# Fitting a nanobody to the strands and loops of MJ1325

The surface this nanobody covers spans β-strands bearing charged and aromatic side chains, neighbouring loops and parts of helices. It belongs to MJ1325, an uncharacterized HTH-type transcriptional regulator from Methanocaldococcus jannaschii. All structures and outcomes here are computed predictions, not measurements, and real binding may differ.

Target sequence: MEKYEKAAEIFKAFGDPTRLMILKLLAENGSMCVCKIIDELKKPQPTISHHLNILKKAGIVKARKEGTWNFYYIVDDRVKEIIKLVDEL

Starting nanobody: QLQLVESGGGLVQPGGSLRLSCEASGFISDHSDSYWYRQAPGKQRELVAFISYADYTAYADSVKGRFTISRDNAKNTVYLQMNSLRPEDTAIYYCVTVDPYDEDEEKYWGKGTPVTVSS

Structure prediction before any mutation:
Amino acid sequence: MEKYEKAAEIFKAFGDPTRLMILKLLAENGSMCVCKIIDELKKPQPTISHHLNILKKAGIVKARKEGTWNFYYIVDDRVKEIIKLVDEL
Amino acid sequence: QLQLVESGGGLVQPGGSLRLSCEASGFISDHSDSYWYRQAPGKQRELVAFISYADYTAYADSVKGRFTISRDNAKNTVYLQMNSLRPEDTAIYYCVTVDPYDEDEEKYWGKGTPVTVSS
Repeated sequence: MEKYEKAAEIFKAFGDPTRLMILKLLAENGSMCVCKIIDELKKPQPTISHHLNILKKAGIVKARKEGTWNFYYIVDDRVKEIIKLVDEL
Repeated sequence: QLQLVESGGGLVQPGGSLRLSCEASGFISDHSDSYWYRQAPGKQRELVAFISYADYTAYADSVKGRFTISRDNAKNTVYLQMNSLRPEDTAIYYCVTVDPYDEDEEKYWGKGTPVTVSS
């Protein structure tokens, strides 16, 4: 697979204000439970779950289940660097 | 190999305090997350407290406001400060470490430290 095809998929996943805000939270805090992401962003659970699923399908985040807790985290440090640059816009 | 050793458990009266320590020996990733679990006799193991590599913390509702998880990276040690202890906090407490960037997400468990809250 060409690296630009993978990069384009990643940037499509970034192309939403809510997903950028989720990625910013994860970049700052590391692994976070979904309930806290909902609380921080003040958005309905179905909306946050929808966006997390898009990020997961794009290979940008993973989920880890611990009992009743669902944690999400960014899988690639380079995504964190991109989010830092986004904050400078 | 990474080994985790818990300490600081014991017998304490209701309303008392204990501070658990979890010391790691061996390699720990800079991105490791840590948990405290507990298991009471005859009960399923439950997650009590979590700290991410970036110091985000989360707690079970049953311990919020009473327990505090913290980390000292210089000592490779994770702590659980337990205040206002209740008899229902009686359990074996386990510390757990996982690297979220490890593809296998292998968890490393301590052997546990017993805590008994009784008059």

Numbering is sequential along each chain, not an antibody scheme. Target residues are marked as such, and all others are the binder's.

At the start, D33 forms a salt bridge with target R64, and K107 with target E66. L47, F50 and A58 cover the aromatic patch of target W69 and F71, while CDR2 lies along target N29, G30 and S31. Each trial edits the template, the best design so far, and is compared with it.

## CDR2 and CDR3 beside target N29 and Y73

Q: In CDR2, A54 rests against target N29. What does A54L do?

A: The edit is predicted to be neutral and is not kept. Leucine extends the contact to target E28 and G30, and Y101 gains a hydrogen bond to the backbone of target I74. The polar surface near position 54 may offer little reward for a larger hydrophobic group.

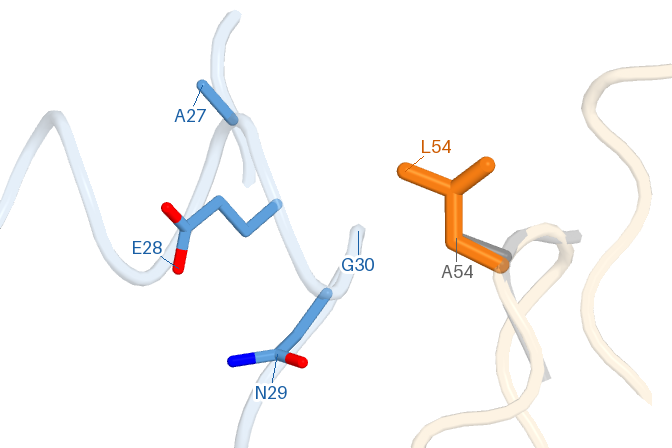
A54L beside target A27, E28, N29 and G30, with the old side chain gray, the new one orange and target residues blue. Here and below, any dashes link polar atoms that lie close in one sampled model; a bond that most other predictions lack is treated as absent in the text.

Q: In CDR3, P100 only grazes target Y73. How does P100I fare?

A: It ranks higher and becomes the template. Isoleucine settles against target Y73, and S52 gains contact with target S31. A branched hydrocarbon probably suits the aromatic ring better, though releasing proline's backbone constraint could also contribute.

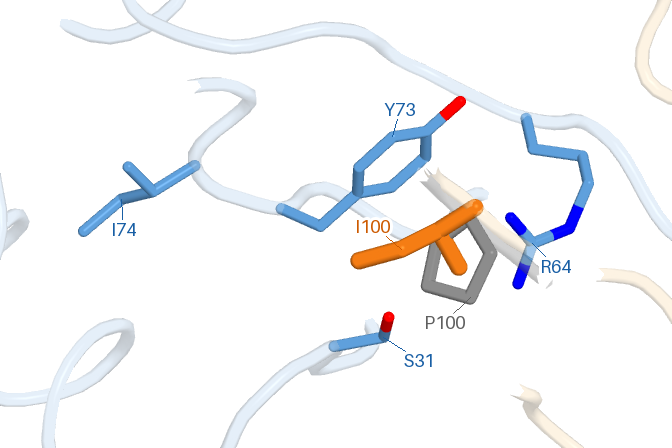
P100I with target S31, R64, Y73 and I74.

Q: S52 hydrogen-bonds to the backbone of target N29 and touches target G30 and S31. Y56 lies against target N29, M32 and K36, and Y59 brushes target W69. What follows from S52W/Y56Q/Y59L?

A: By the model, this design is far less likely to bind, and the template stays. The binder cannot be placed reliably, so its new contacts are unknown. Tryptophan may be too bulky where serine fits against the target backbone, but none of these CDR2 edits is tested alone.

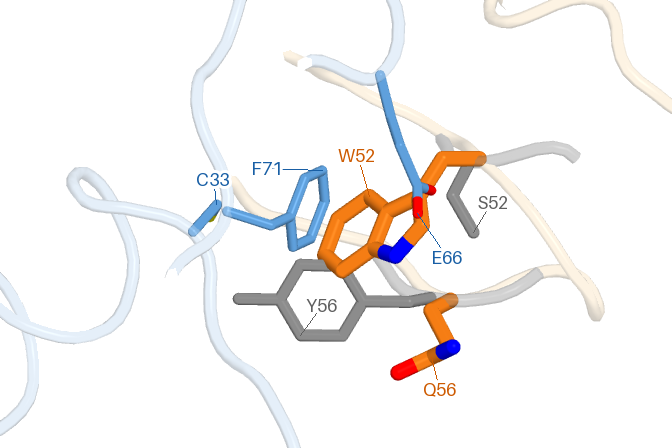
S52W and Y56Q, with the old binder overlaid on the new pose, and target C33, E66 and F71.

Q: A54 touches target N29, its neighbour D55 has no lasting target contact, and E105 in CDR3 hydrogen-bonds to target Y73. What does A54L/D55G/E105D do?

A: The combination is predicted to be slightly beneficial, and all three edits enter the template. L54 meets target N29 and G30, G55 still has no steady partner, and the shorter D105 only skims target Y73. Glycine might ease the CDR2 turn, but the contacts do not explain the gain.

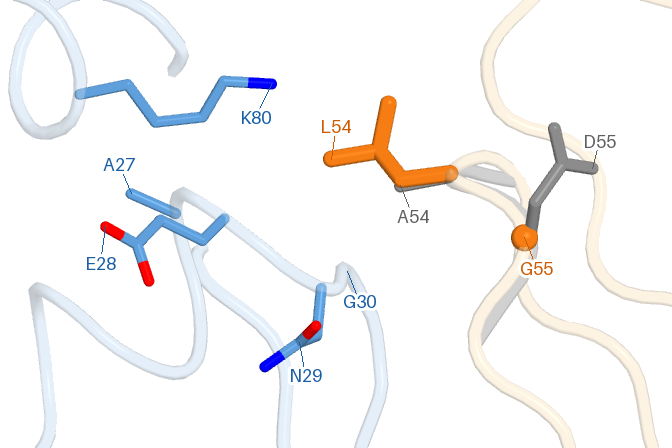
A54L and D55G with target A27, E28, N29, G30 and K80.

Q: L54 now sits against target N29 and G30. What happens with L54A?

A: The rank is about the same, so the template keeps leucine. Alanine touches only target N29, while Y35 gains a hydrogen bond to target E66 and Y101 loses its packing against target D77. Since the swap is neutral in both directions, the previous gain probably involves D55G, E105D or the combination.

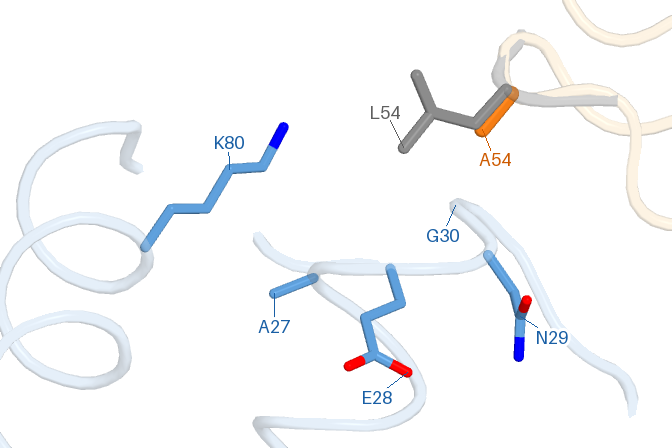
L54A with target A27, E28, N29, G30 and K80.

## CDR3 and CDR1 beside target R64 and D77

Q: V98 in CDR3 leans on target R64, a strand residue. What is the effect of V98Q?

A: The edit is predicted to diminish binding and is dropped. Glutamine hydrogen-bonds to target R64, and further hydrogen bonds appear elsewhere, but Y35 loses its packing against target F71, as does Y101 against target D77. Arginine's long side chain may favor a nonpolar neighbour here, since an amide must shed water to make its bond.

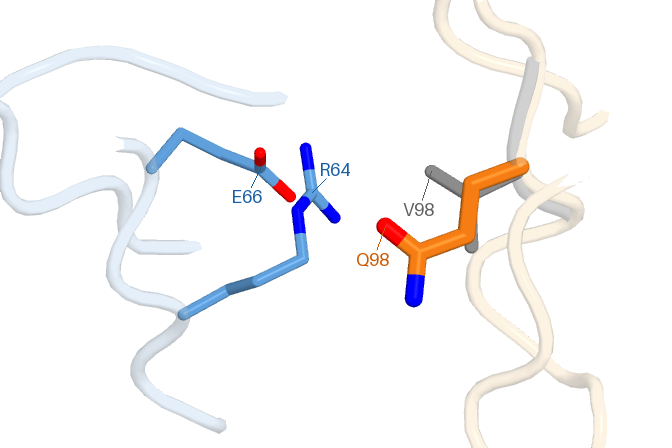
V98Q with target R64 and E66.

Q: H31 in CDR1 makes only glancing contact with target D77 and K80. How does H31Y compare?

A: It ranks about level with the template and is not adopted. Tyrosine hydrogen-bonds to target D77, but among other shifts, Y53 loses its bond to target K80 and Y101 its packing against target D77. The gains and losses may cancel.

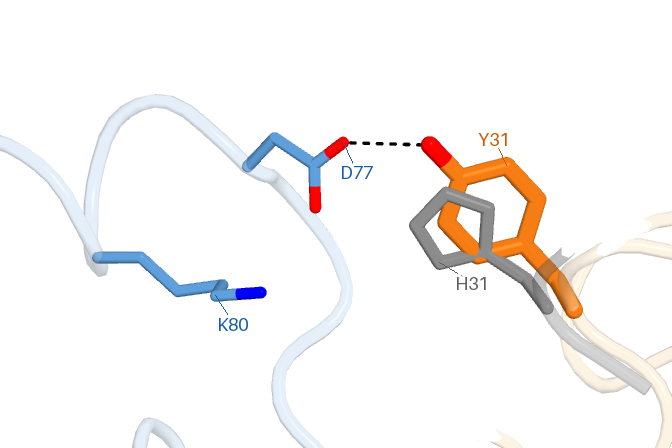
H31Y with target D77 and K80.

Q: V98 still rests on target R64. What about V98W?

A: Tryptophan is predicted to be harmless but no improvement, so valine remains. The ring lies against target R64 and Y73, while Y35 and Y101 lose the same packing as with glutamine. Those losses alone therefore seem unable to explain glutamine's penalty, which points to nonpolar contact mattering more than size at position 98.

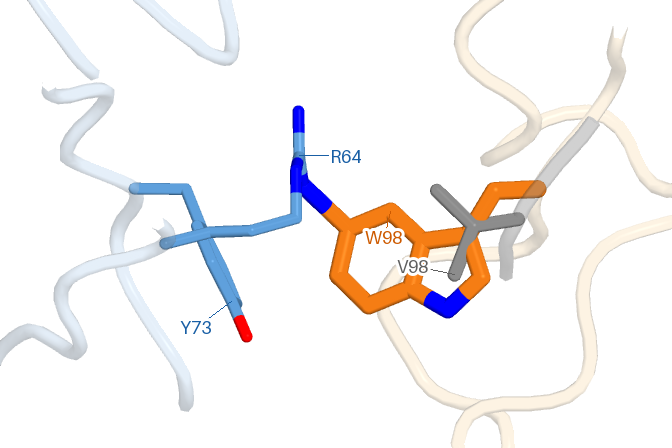
V98W with target R64 and Y73.

## CDR2 along target N29 to M32

Q: Y56 spreads across target N29, M32 and K36. What does Y56S do?

A: The edit is predicted to boost binding and joins the template. Serine retains contact only with target N29, and Y101 loses its packing against target D77. The contacts give no clear reason for the gain. Perhaps the ring crowds this largely polar edge, where a small hydroxyl side chain fits easily.

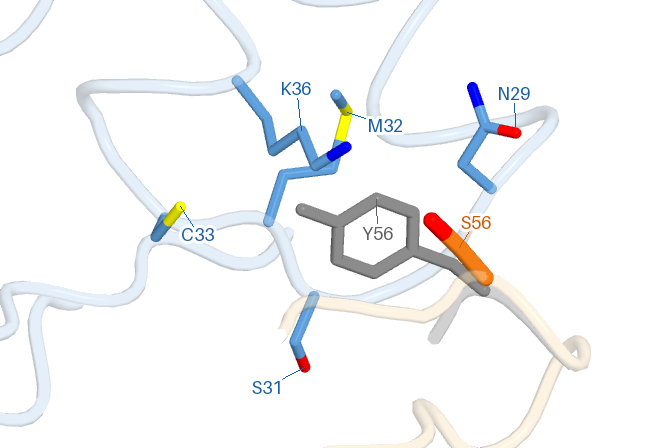
Y56S with target N29, S31, M32, C33 and K36.

Q: H31 hardly reaches target D77 and K80, L54 touches target N29 and G30, and S56 touches target N29. How does H31K/L54A/S56Y fare?

A: It ranks lower, leaving the template unchanged. K31 remains marginal, A54 meets only target N29, and Y56 regains target M32 and K36. Y101 and D105 also gain hydrogen bonds, to target K80 and Y73 respectively. The earlier single edits make the restored tyrosine a likelier cause than alanine, though lysine near target K80 could add repulsion.

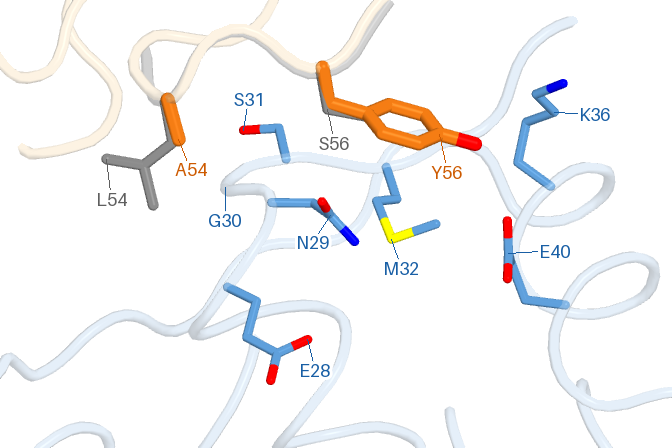
S56Y and L54A with target E28, N29, G30, S31, M32, K36 and E40.

Q: Y53 covers target G30 and hydrogen-bonds to target K80. What comes of Y53D?

A: The prediction is slightly deleterious, and tyrosine stays. Aspartate scarcely reaches either partner and forms no salt bridge with the lysine. S52 loses contact with target S31, although H31 and Y101 gain hydrogen bonds to target D77. Tyrosine's reach, and a ring that can lie over glycine's exposed backbone, probably count for more than complementary charge.

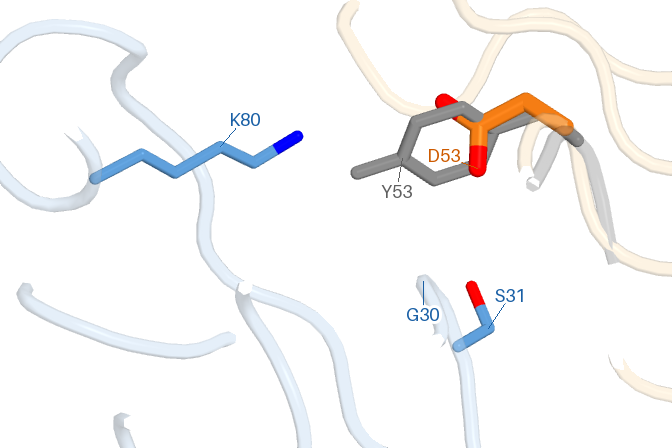
Y53D with target G30, S31 and K80.

## The target's strand face and its borders

Q: In CDR1, D33 hydrogen-bonds to target S31 and pairs with the charge of target R64. I100 rests on target Y73, and D105 grazes target R64 and Y73. What does D33M/I100P/D105G do?

A: Together the edits are predicted to be harmful, and none is kept. M33 lies against target S31, R64 and F71 without aspartate's polar bonds, P100 touches target Y73, and the G105 backbone hydrogen-bonds to target R64. Y35 loses its own bond to that arginine. Losing the salt bridge and undoing P100I are both plausible causes, which this trial cannot separate.

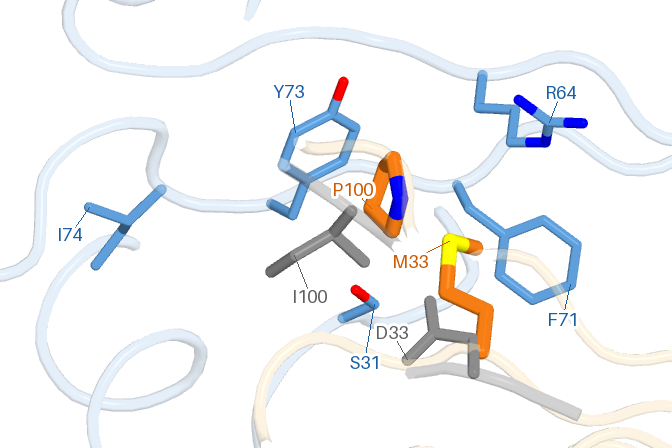
D33M and I100P with target S31, R64, F71, Y73 and I74.

Q: Y59, at the end of CDR2, lightly brushes target W69. What is the effect of Y59W?

A: The design ranks slightly lower and is set aside. The larger ring still makes only faint contact with target W69. Elsewhere, E103 gains a salt bridge with target K62 and Y35 loses its hydrogen bond to target R64, so the small cost may be indirect.

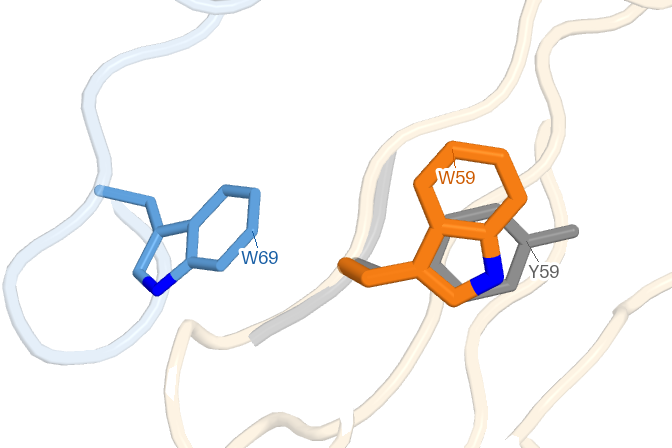
Y59W with target W69.

Q: H31 remains at the fringe of target D77 and K80. What does H31Y do now that the template carries S56?

A: It is again predicted to be neutral, and histidine stays. Tyrosine both hydrogen-bonds to and rests against target D77, and Y101 bonds to the backbone of target I74. These polar contacts may be worth little more than the ones with water that they replace.

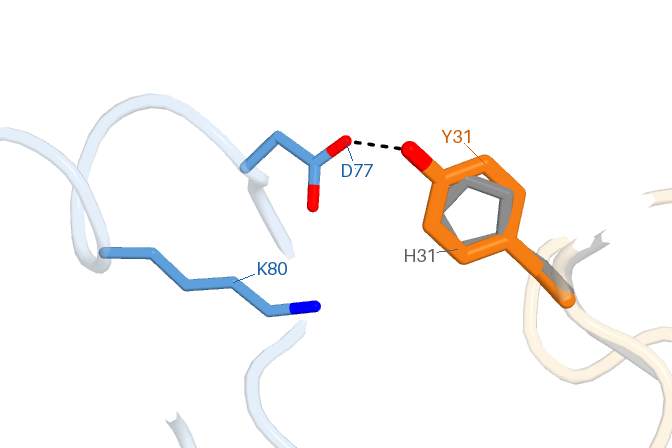
H31Y with target D77 and K80.

## The whole interface

The best design carries A54L/D55G/Y56S/P100I/E105D. It ranks far higher than the start, and its interface is predicted with moderate confidence.

Final nanobody: QLQLVESGGGLVQPGGSLRLSCEASGFISDHSDSYWYRQAPGKQRELVAFISYLGSTAYADSVKGRFTISRDNAKNTVYLQMNSLRPEDTAIYYCVTVDIYDEDDEKYWGKGTPVTVSS

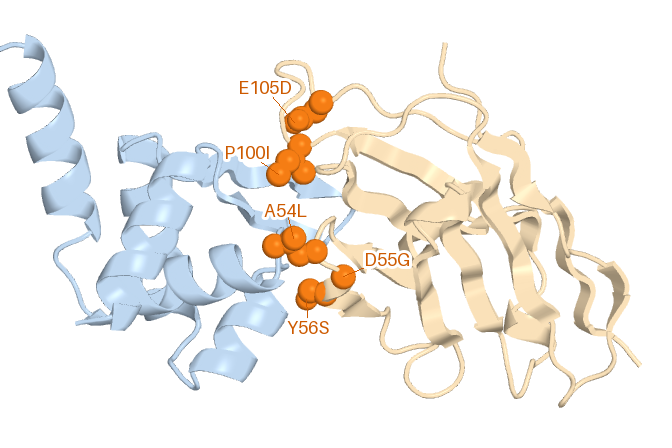
The final complex, with the target pale blue, the binder pale orange and side chains that differ from the start as orange spheres.

On the strand face, the predictions favor nonpolar packing in CDR3: isoleucine at 100 against target Y73, and valine or tryptophan at 98 against target R64. Around these lies a polar network, with D33 and Y35 bonded to target R64, and Y37 and K107 to target E66. L47, F50 and A58 cover the patch of target W69 and F71, and Y101 meets target V75 and D77. These surrounding residues are never edited alone, so their roles are inferred from the modelled contacts.

Along target N29 to M32, the favored CDR2 has small serines at 52 and 56 and a tyrosine at 53 reaching target G30 and K80. Position 54 accepts alanine or leucine, just as 31 in CDR1 accepts histidine or tyrosine. G55 and D105 are supported only as part of a combination.

The predictions disfavor glutamine at 98, proline at 100, tyrosine at 56 and, mildly, aspartate at 53 or tryptophan at 59. Bulk at 52 and removal of D33 are suspect, though seen only alongside other edits. On this surface, extra contacts alone are a poor guide to better predicted binding.